The binder covered a surface of the archaeal MaoC-like domain-containing protein made up of a strand edge, a largely hydrophobic patch of helices, and loops bearing methionines and basic side chains. The binder was a 74-residue miniprotein that paired one strand with that edge and set a helix against each neighbouring region. All structures and binding outcomes here were computed, and none was measured.

Target sequence: MLKISDYKVGDVVKDQFEGVTRDLLRAYAKASGDTNPIHTNDVVAERAGLKGIIAHGLFSTGLITKLFEDHLEQGKTGKLIEVNIEMRGMVRCGDLIITEATVKKIERKRVFFKVEQRTITKVDIKDTNGNLVEQFEAGERGYISEKDIERGLVKTKEAPGGILTYRERVSTPGTAIIELFE

Starting binder, the initial working design: GDEDDPNEPDPDIDDPEDELYDRLAAESALRGGAELVRSAPVPNRSGREVLLARFRVPADFRRRPSDFHSGRLR

Structure prediction before any mutation:
């Protein structure tokens, strides 16, 4: 069981989430009661100035609180005291969401984390001749902007079939505090 | 603590869609029960000022987002 003595500054707790689909986002809208159609209807989102539906900010925040709840074994080893976040970047269908918390301070029975939640948005895979092997929704709908390229957020890596182009950005930065029982 | 550090780096909000999201997310967060802790204008990477808003997500509100992800909320 985790105890306060098991933590040190620089320790990392992290998780990832795949499977952001339109059906999932519609289910969250129903479950949360936040039915704003920018989360459920692409046409409405587009009319509002978005390139398609986006996840609720609290959908993403829920992955942060879940990270800590799971880390604390659903309250067996301690309590989640506080989560503070900024809703800086959209989460879209197809995104991989990486939630990472780094210990910054330990005080008595409390551990203070910096939280960075990032999205990985796949665009396409092209072979070495530049031929399209796979097109993801972000490439089809144009989710990646010229500004993302200028800011250095668009990256490449080797993948089955060729070179994957993707964007990585911080979507939900914040802080969290937990308190261990022991 | 340093949770309200006014010297945080420029936000990655410098295209129109991201600026729109910042405003929409703030409204949605408040409707969802998050509490505005702080807001301040900060320059983005292009030098434009954007409102940097920070929200506290109450651990005790009735329809916690983590309950959805854990299958406890439908």

Placed in the working design, p.Glu17His shifted predicted binding unfavorably. In the binder's first helix, Glu17 had formed salt bridges with target Lys51 and Arg92 and a hydrogen bond to the Lys51 backbone. The mutant could not be placed reliably, so loss of charge pairing was only a plausible explanation.

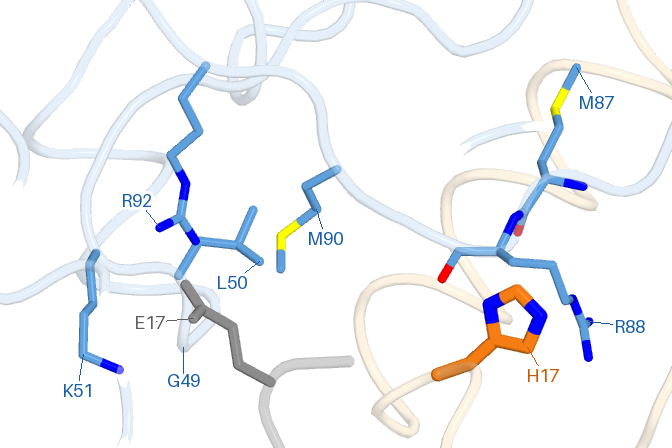
Position of p.Glu17His, overlaid on the earlier pose, with the old side chain gray, the new one orange, and target residues including Lys51 and Arg92 blue. These views use one predicted model apiece and draw its polar contacts as dashes; some don't hold up in repeat predictions, and the text doesn't count them.

The pair p.Tyr21Glu/p.Ala25Phe left the binder's modelled hold looser than the working design's. Binder Tyr21 had lain against target Ile54 and the Met87 to Met90 loop, with binder Ala25 beside Met87. No trustworthy pose emerged. Burying a charge or crowding a small site could each have been responsible.

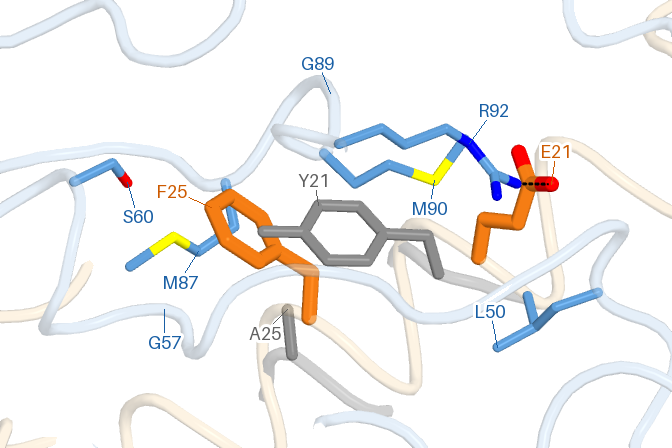
The p.Tyr21Glu/p.Ala25Phe sites with target Met87, Gly89 and Met90.

For predicted binding, the p.Asn7Ile mutant was greatly improved, and it became the working design. Binder Asn7, in a loop, had no lasting target contact, and isoleucine only grazed target Glu86 and Arg88. Binder Glu8 gained a backbone hydrogen bond to Arg88 while other polar contacts came and went. The loop may have settled differently, though these contacts hardly explained so large a gain.

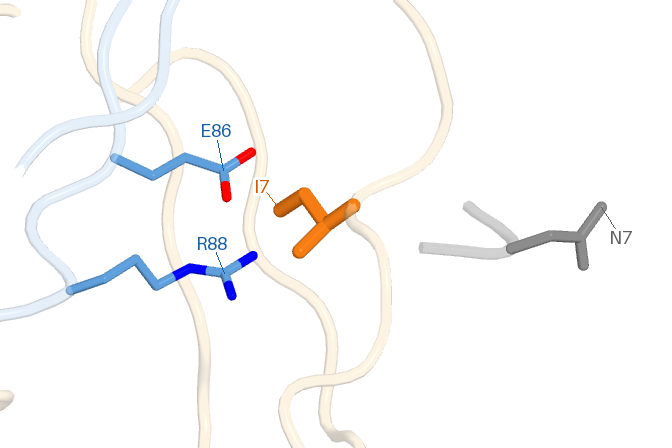
Overlay of p.Asn7Ile beside target Glu86 and Arg88.

Introducing p.Ile7Tyr moved computed binding in an unfavorable direction, so isoleucine stayed. Tyrosine brushed target Lys114 and Pro173 instead, and the bond from binder Glu8 to target Arg88 disappeared, suggesting that the larger ring displaced the loop.

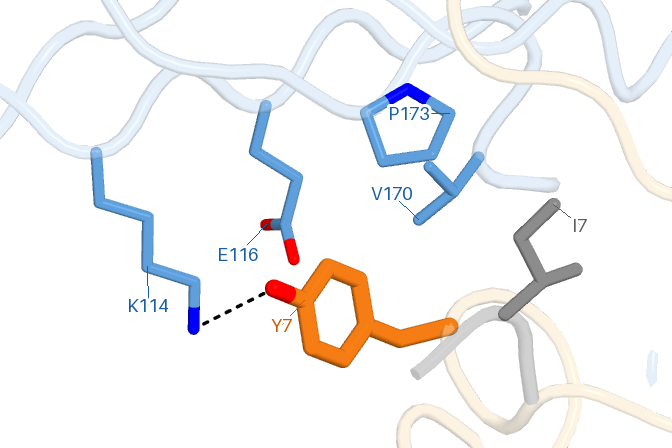
Overlay of p.Ile7Tyr with target Lys114 and Pro173.

With p.Arg56Leu, the predicted hold was far looser than the working design's. On the binder's pairing strand, Arg56 had made a salt bridge with target Glu82 and a hydrogen bond with target Asn84. Leucine could supply neither, a likely cause, although the mutant's placement remained uncertain.

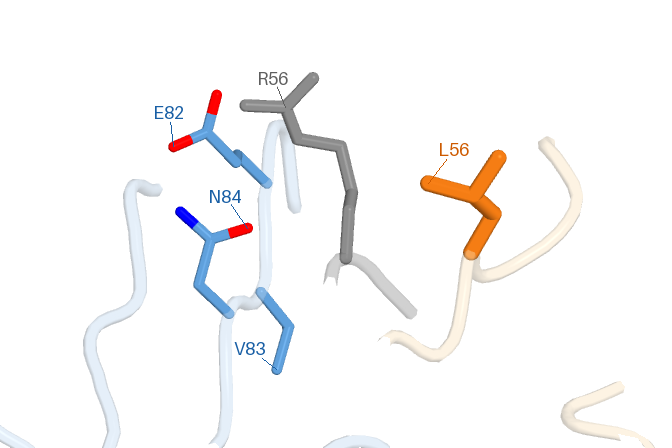
The p.Arg56Leu mutation on the earlier pose, with target Glu82, Val83 and Asn84.

In modelled binding, the p.Pro65Leu mutant was improved, and the mutation was kept. In the binder's second helix, Pro65 had touched target Phe17, Phe59 and Leu63, whereas leucine nestled against target Tyr28, Leu58, Thr61 and Gly62. A longer hydrophobic side chain probably suited this patch, and replacing proline may also have steadied the helix.

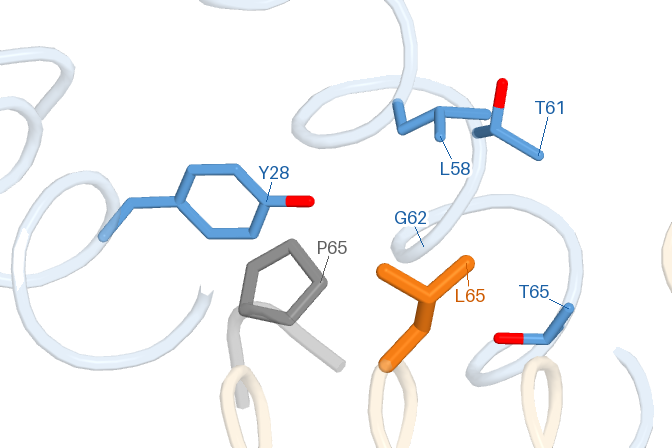
Overlay of p.Pro65Leu among target Tyr28, Leu58, Thr61 and Gly62.

Added to the working design, p.Arg54His/p.Arg62Gln shifted predicted binding sharply for the worse. At binder position 54, a salt bridge to target Glu86 became a hydrogen bond, and contact with target Asn84 went. Binder Gln62 still lay against target Thr65, Leu80 and Val83 but lacked arginine's hydrogen bond to the Leu80 backbone. The mutant did not separate these effects.

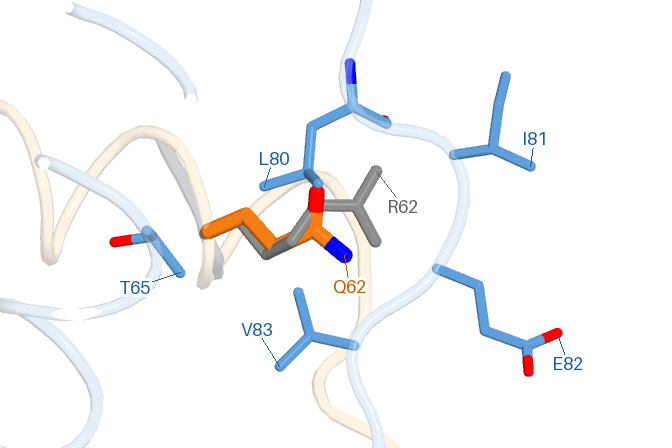
The p.Arg62Gln site with target Thr65, Leu80 and Val83.

The p.Leu20Met mutation loosened the expected hold relative to the working design. In the first helix, methionine kept leucine's contacts with target Gly49 and Leu50 and also reached Ala48, but binder Asp14 lost its salt bridge to target Arg151. The local contacts did not explain the decline, though methionine's flexibility may have carried a cost.

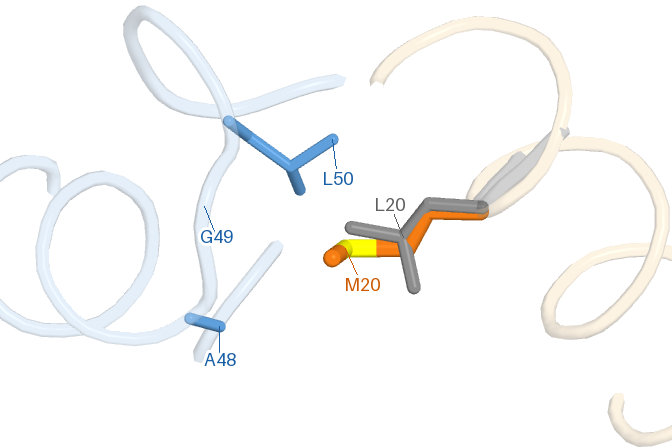
The p.Leu20Met site with target Ala48, Gly49 and Leu50.

As for computed binding, the p.Asp12Tyr mutant was essentially unchanged and was not adopted. Tyrosine in this binder loop still rested on target Arg151, without aspartate's salt bridge or the backbone hydrogen bond. Nearby binder acids may have made that charge dispensable.

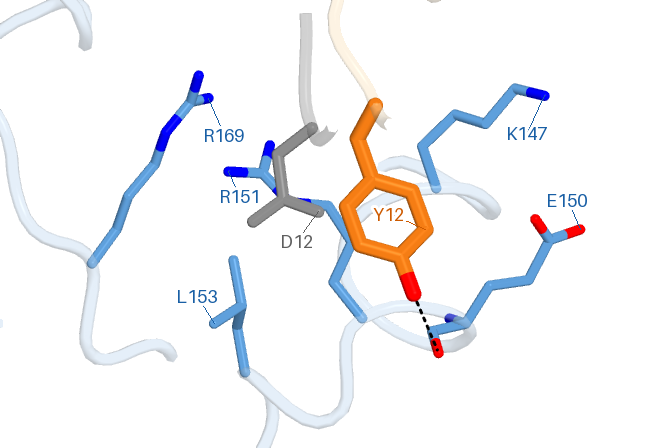
The p.Asp12Tyr site near target Lys147 and Arg151.

In the working design, p.Glu17Tyr produced a large unfavorable shift in predicted binding. Tyrosine still touched target Lys51 and Met90 but gave up contact with Leu50, the hydrogen bond to the Lys51 backbone and the salt bridge to Arg92. Together with the histidine result, this suggested that the site needed a carboxylate.

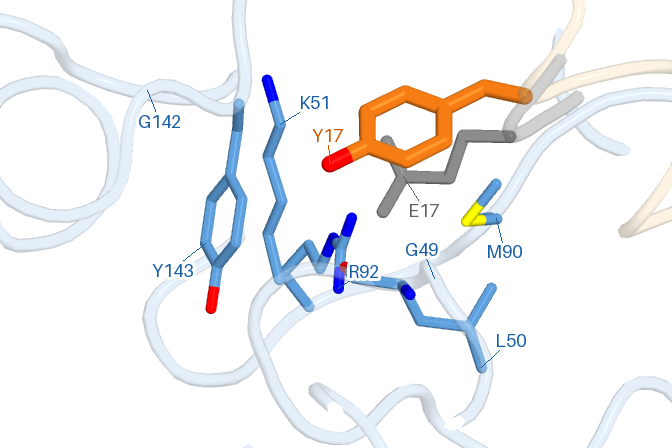
The p.Glu17Tyr site with target Leu50, Lys51, Met90 and Arg92.

Against the working design, p.Asp10Glu/p.Leu24Tyr left the modelled grip weaker. Binder Asp10 had formed a salt bridge with target Arg88, while the longer glutamate found no stable partner. Binder Tyr24 retained leucine's contact with target Ile38 and added Leu50. Either the lost charge pair or the extra bulk could have accounted for the result.

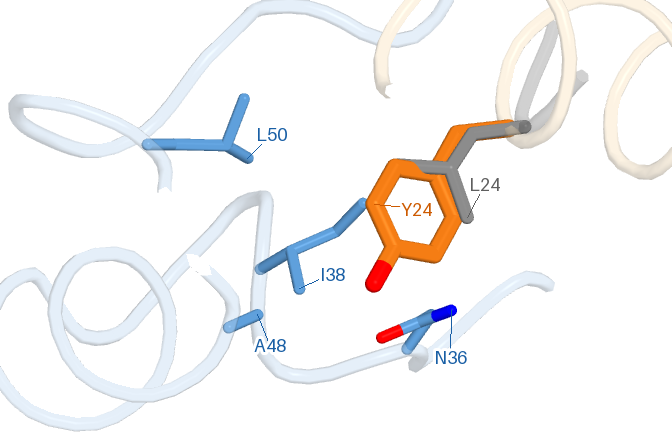
The p.Leu24Tyr site with target Ile38 and Leu50.

In predicted binding, the p.Arg54Ile mutant was severely impaired. Arginine had stretched across target Asn84 and Glu86, pairing with the latter's charge, whereas isoleucine scarcely reached target Asn84 and Ile85. Both mutants lacking binder Arg54 had fared very poorly, consistent with an important salt bridge.

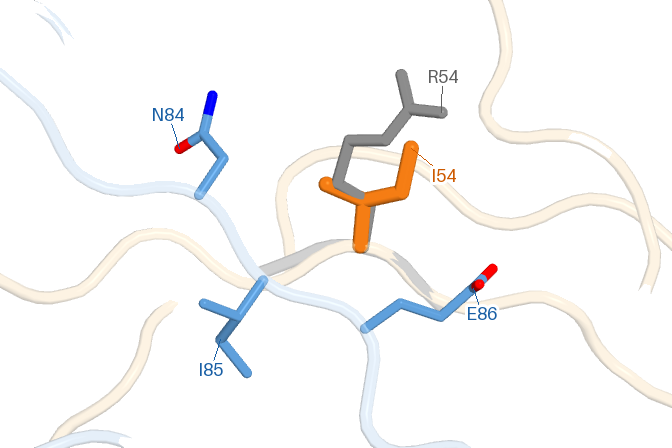
The p.Arg54Ile site opposite target Asn84, Ile85 and Glu86.

Placing p.Glu3Gln in the working design left computed binding about where it was, and glutamate stayed. Binder Glu3 had sat near the like charge of target Glu82, and glutamine made only glancing contact with Glu82 and Asn84. Any repulsion so near the chain's end was apparently minor.

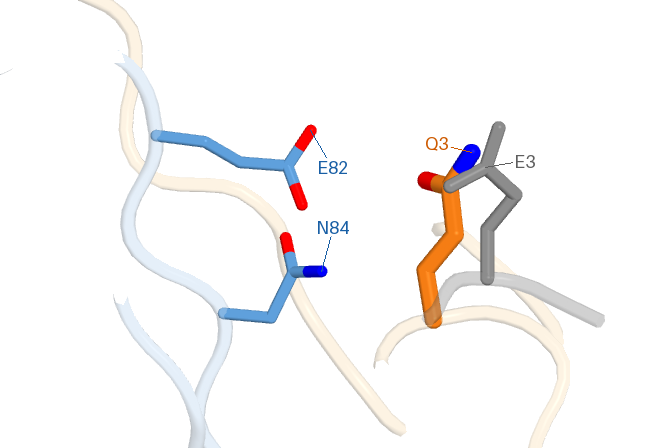
The p.Glu3Gln site with target Glu82 and Asn84.

The p.Phe61Val mutation made the predicted hold tighter and joined the working design. Phenylalanine in the second helix had pressed against target Leu58, which valine only skimmed, and binder Ser66 gained a hydrogen bond to target Thr65. The smaller side chain perhaps let the helix seat better, since that bond had also appeared in poorer mutants and seemed insufficient alone.

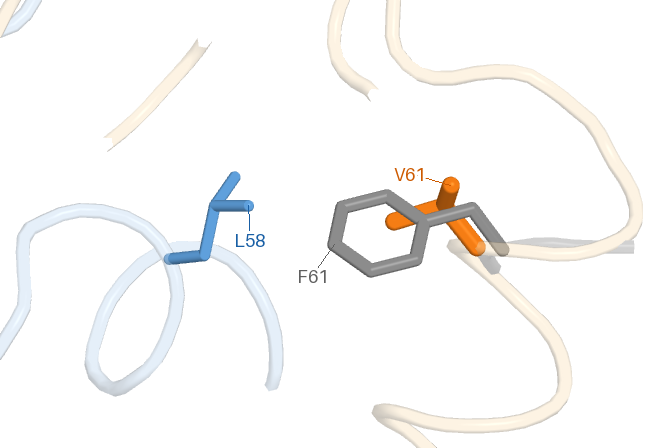
The p.Phe61Val site beside target Leu58.

In terms of modelled binding, the p.Asp2Tyr/p.Val57Phe mutant was about the same and was set aside. Binder Asp2 had made only faint contacts, while tyrosine lay against target Asn84, Gly174 and Thr175 and hydrogen bonded to Glu86. Binder Phe57 added contacts with target Leu58, Thr61 and Ile85 but lost valine's backbone pairing with Val83. Gains and losses may have cancelled.

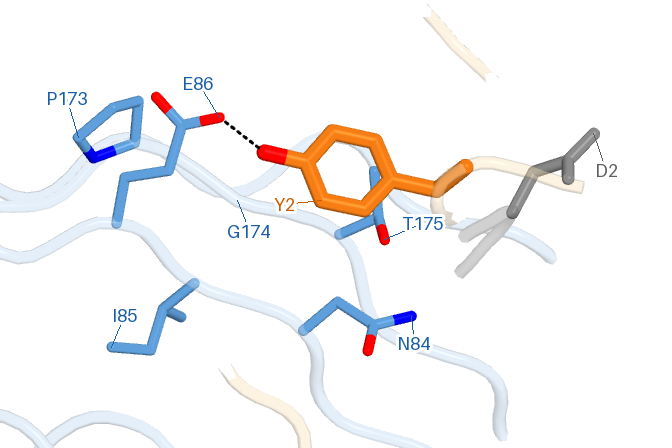
The p.Asp2Tyr site with target Asn84, Glu86, Gly174 and Thr175.

Set into the working design, p.Asp18Tyr did not appreciably move predicted binding and was not retained. In the first helix, aspartate had formed salt bridges with target Arg151 and Arg169. Tyrosine instead leaned on target Met90 and Arg169 and hydrogen bonded to the latter, apparently an even exchange.

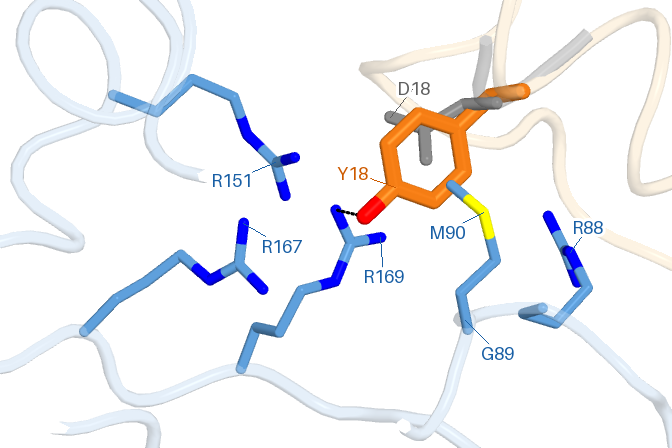
The p.Asp18Tyr site with target Met90, Arg151 and Arg169.

The p.His69Leu mutation left the expected hold much as it was, so the working design kept histidine. In the second helix, leucine preserved contact with target Gly62 and Leu63 but lost Lys66 and Phe59, including a hydrogen bond to the Phe59 backbone. New contacts from binder Leu73 to target Phe17 and Lys66 may have compensated.

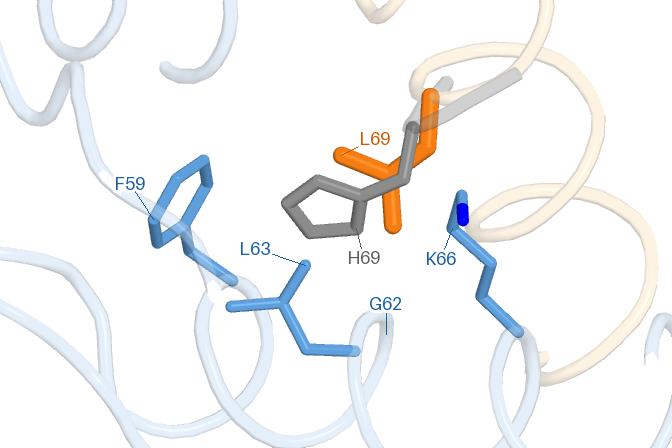
The p.His69Leu site with target Phe59, Gly62, Leu63 and Lys66.

For computed binding, the p.Asp18Leu/p.Asp22Val mutant was improved, and both mutations were carried forward. Binder Leu18 traded salt bridges with target Arg151 and Arg169 for light contact with those residues and the Arg88 to Met90 stretch. Binder Val22 brushed target Met87, as aspartate had, and also Arg88, against which binder Ile13 now settled. Removing acids beside a partly hydrophobic loop, or stabilizing the first helix, may have helped, but neither mutation was tested alone.

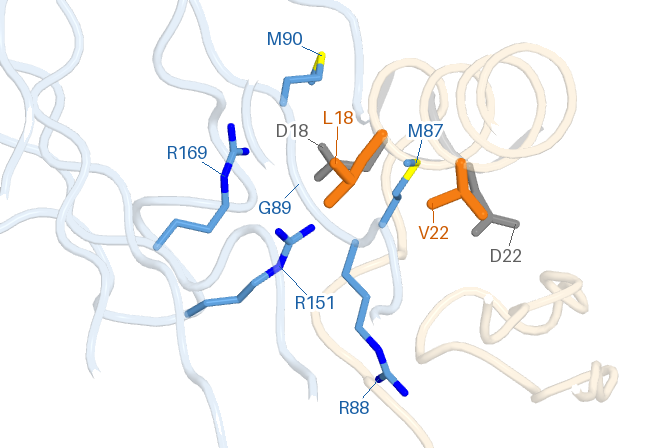
The p.Asp18Leu/p.Asp22Val sites with target Met87, Arg88, Met90, Arg151 and Arg169.

The best design of the series carried p.Asn7Ile/p.Asp18Leu/p.Asp22Val/p.Phe61Val/p.Pro65Leu. It was predicted to bind far better than the start, with a confidently modelled interface.

Final sequence: GDEDDPIEPDPDIDDPELELYVRLAAESALRGGAELVRSAPVPNRSGREVLLARFRVPADVRRRLSDFHSGRLR

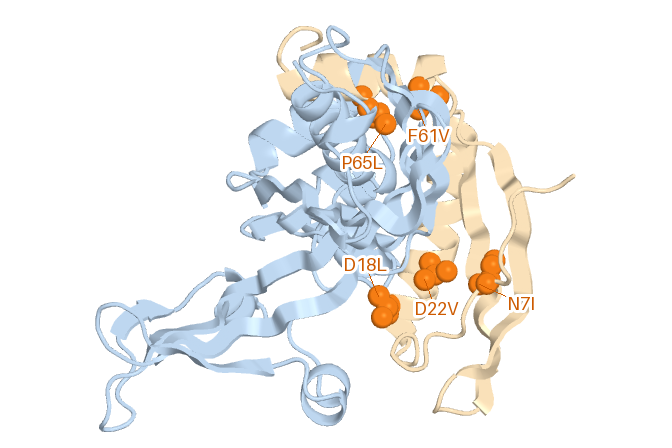
The whole final complex, with the target pale blue, the binder pale orange, and side chains that differ from the start as orange spheres.

Overall, the predictions favored a binder that kept specific charge pairs: Glu17 facing target Arg92, Arg54 facing target Glu86, and probably Arg56, although its contact with target Glu82 did not persist in the final model. Binder Phe55 and Val57 supplied backbone pairing with target Ile85 and Val83. Binder Tyr21 covered the target's methionine-bearing loop, and binder Phe68, never varied, sat on the helical patch.

Around these binder positions, the models preferred aliphatic side chains of suitable size: isoleucine at 7, leucine at 20 and 65, valine at 61, and leucine with valine at 18 and 22. Positions 3, 12 and 69 tolerated the replacements tried. The predictions argued against rings at 17, tyrosine at 7, methionine at 20, and hydrophobic replacements for the strand arginines. Extra contact alone did not reliably improve predicted binding.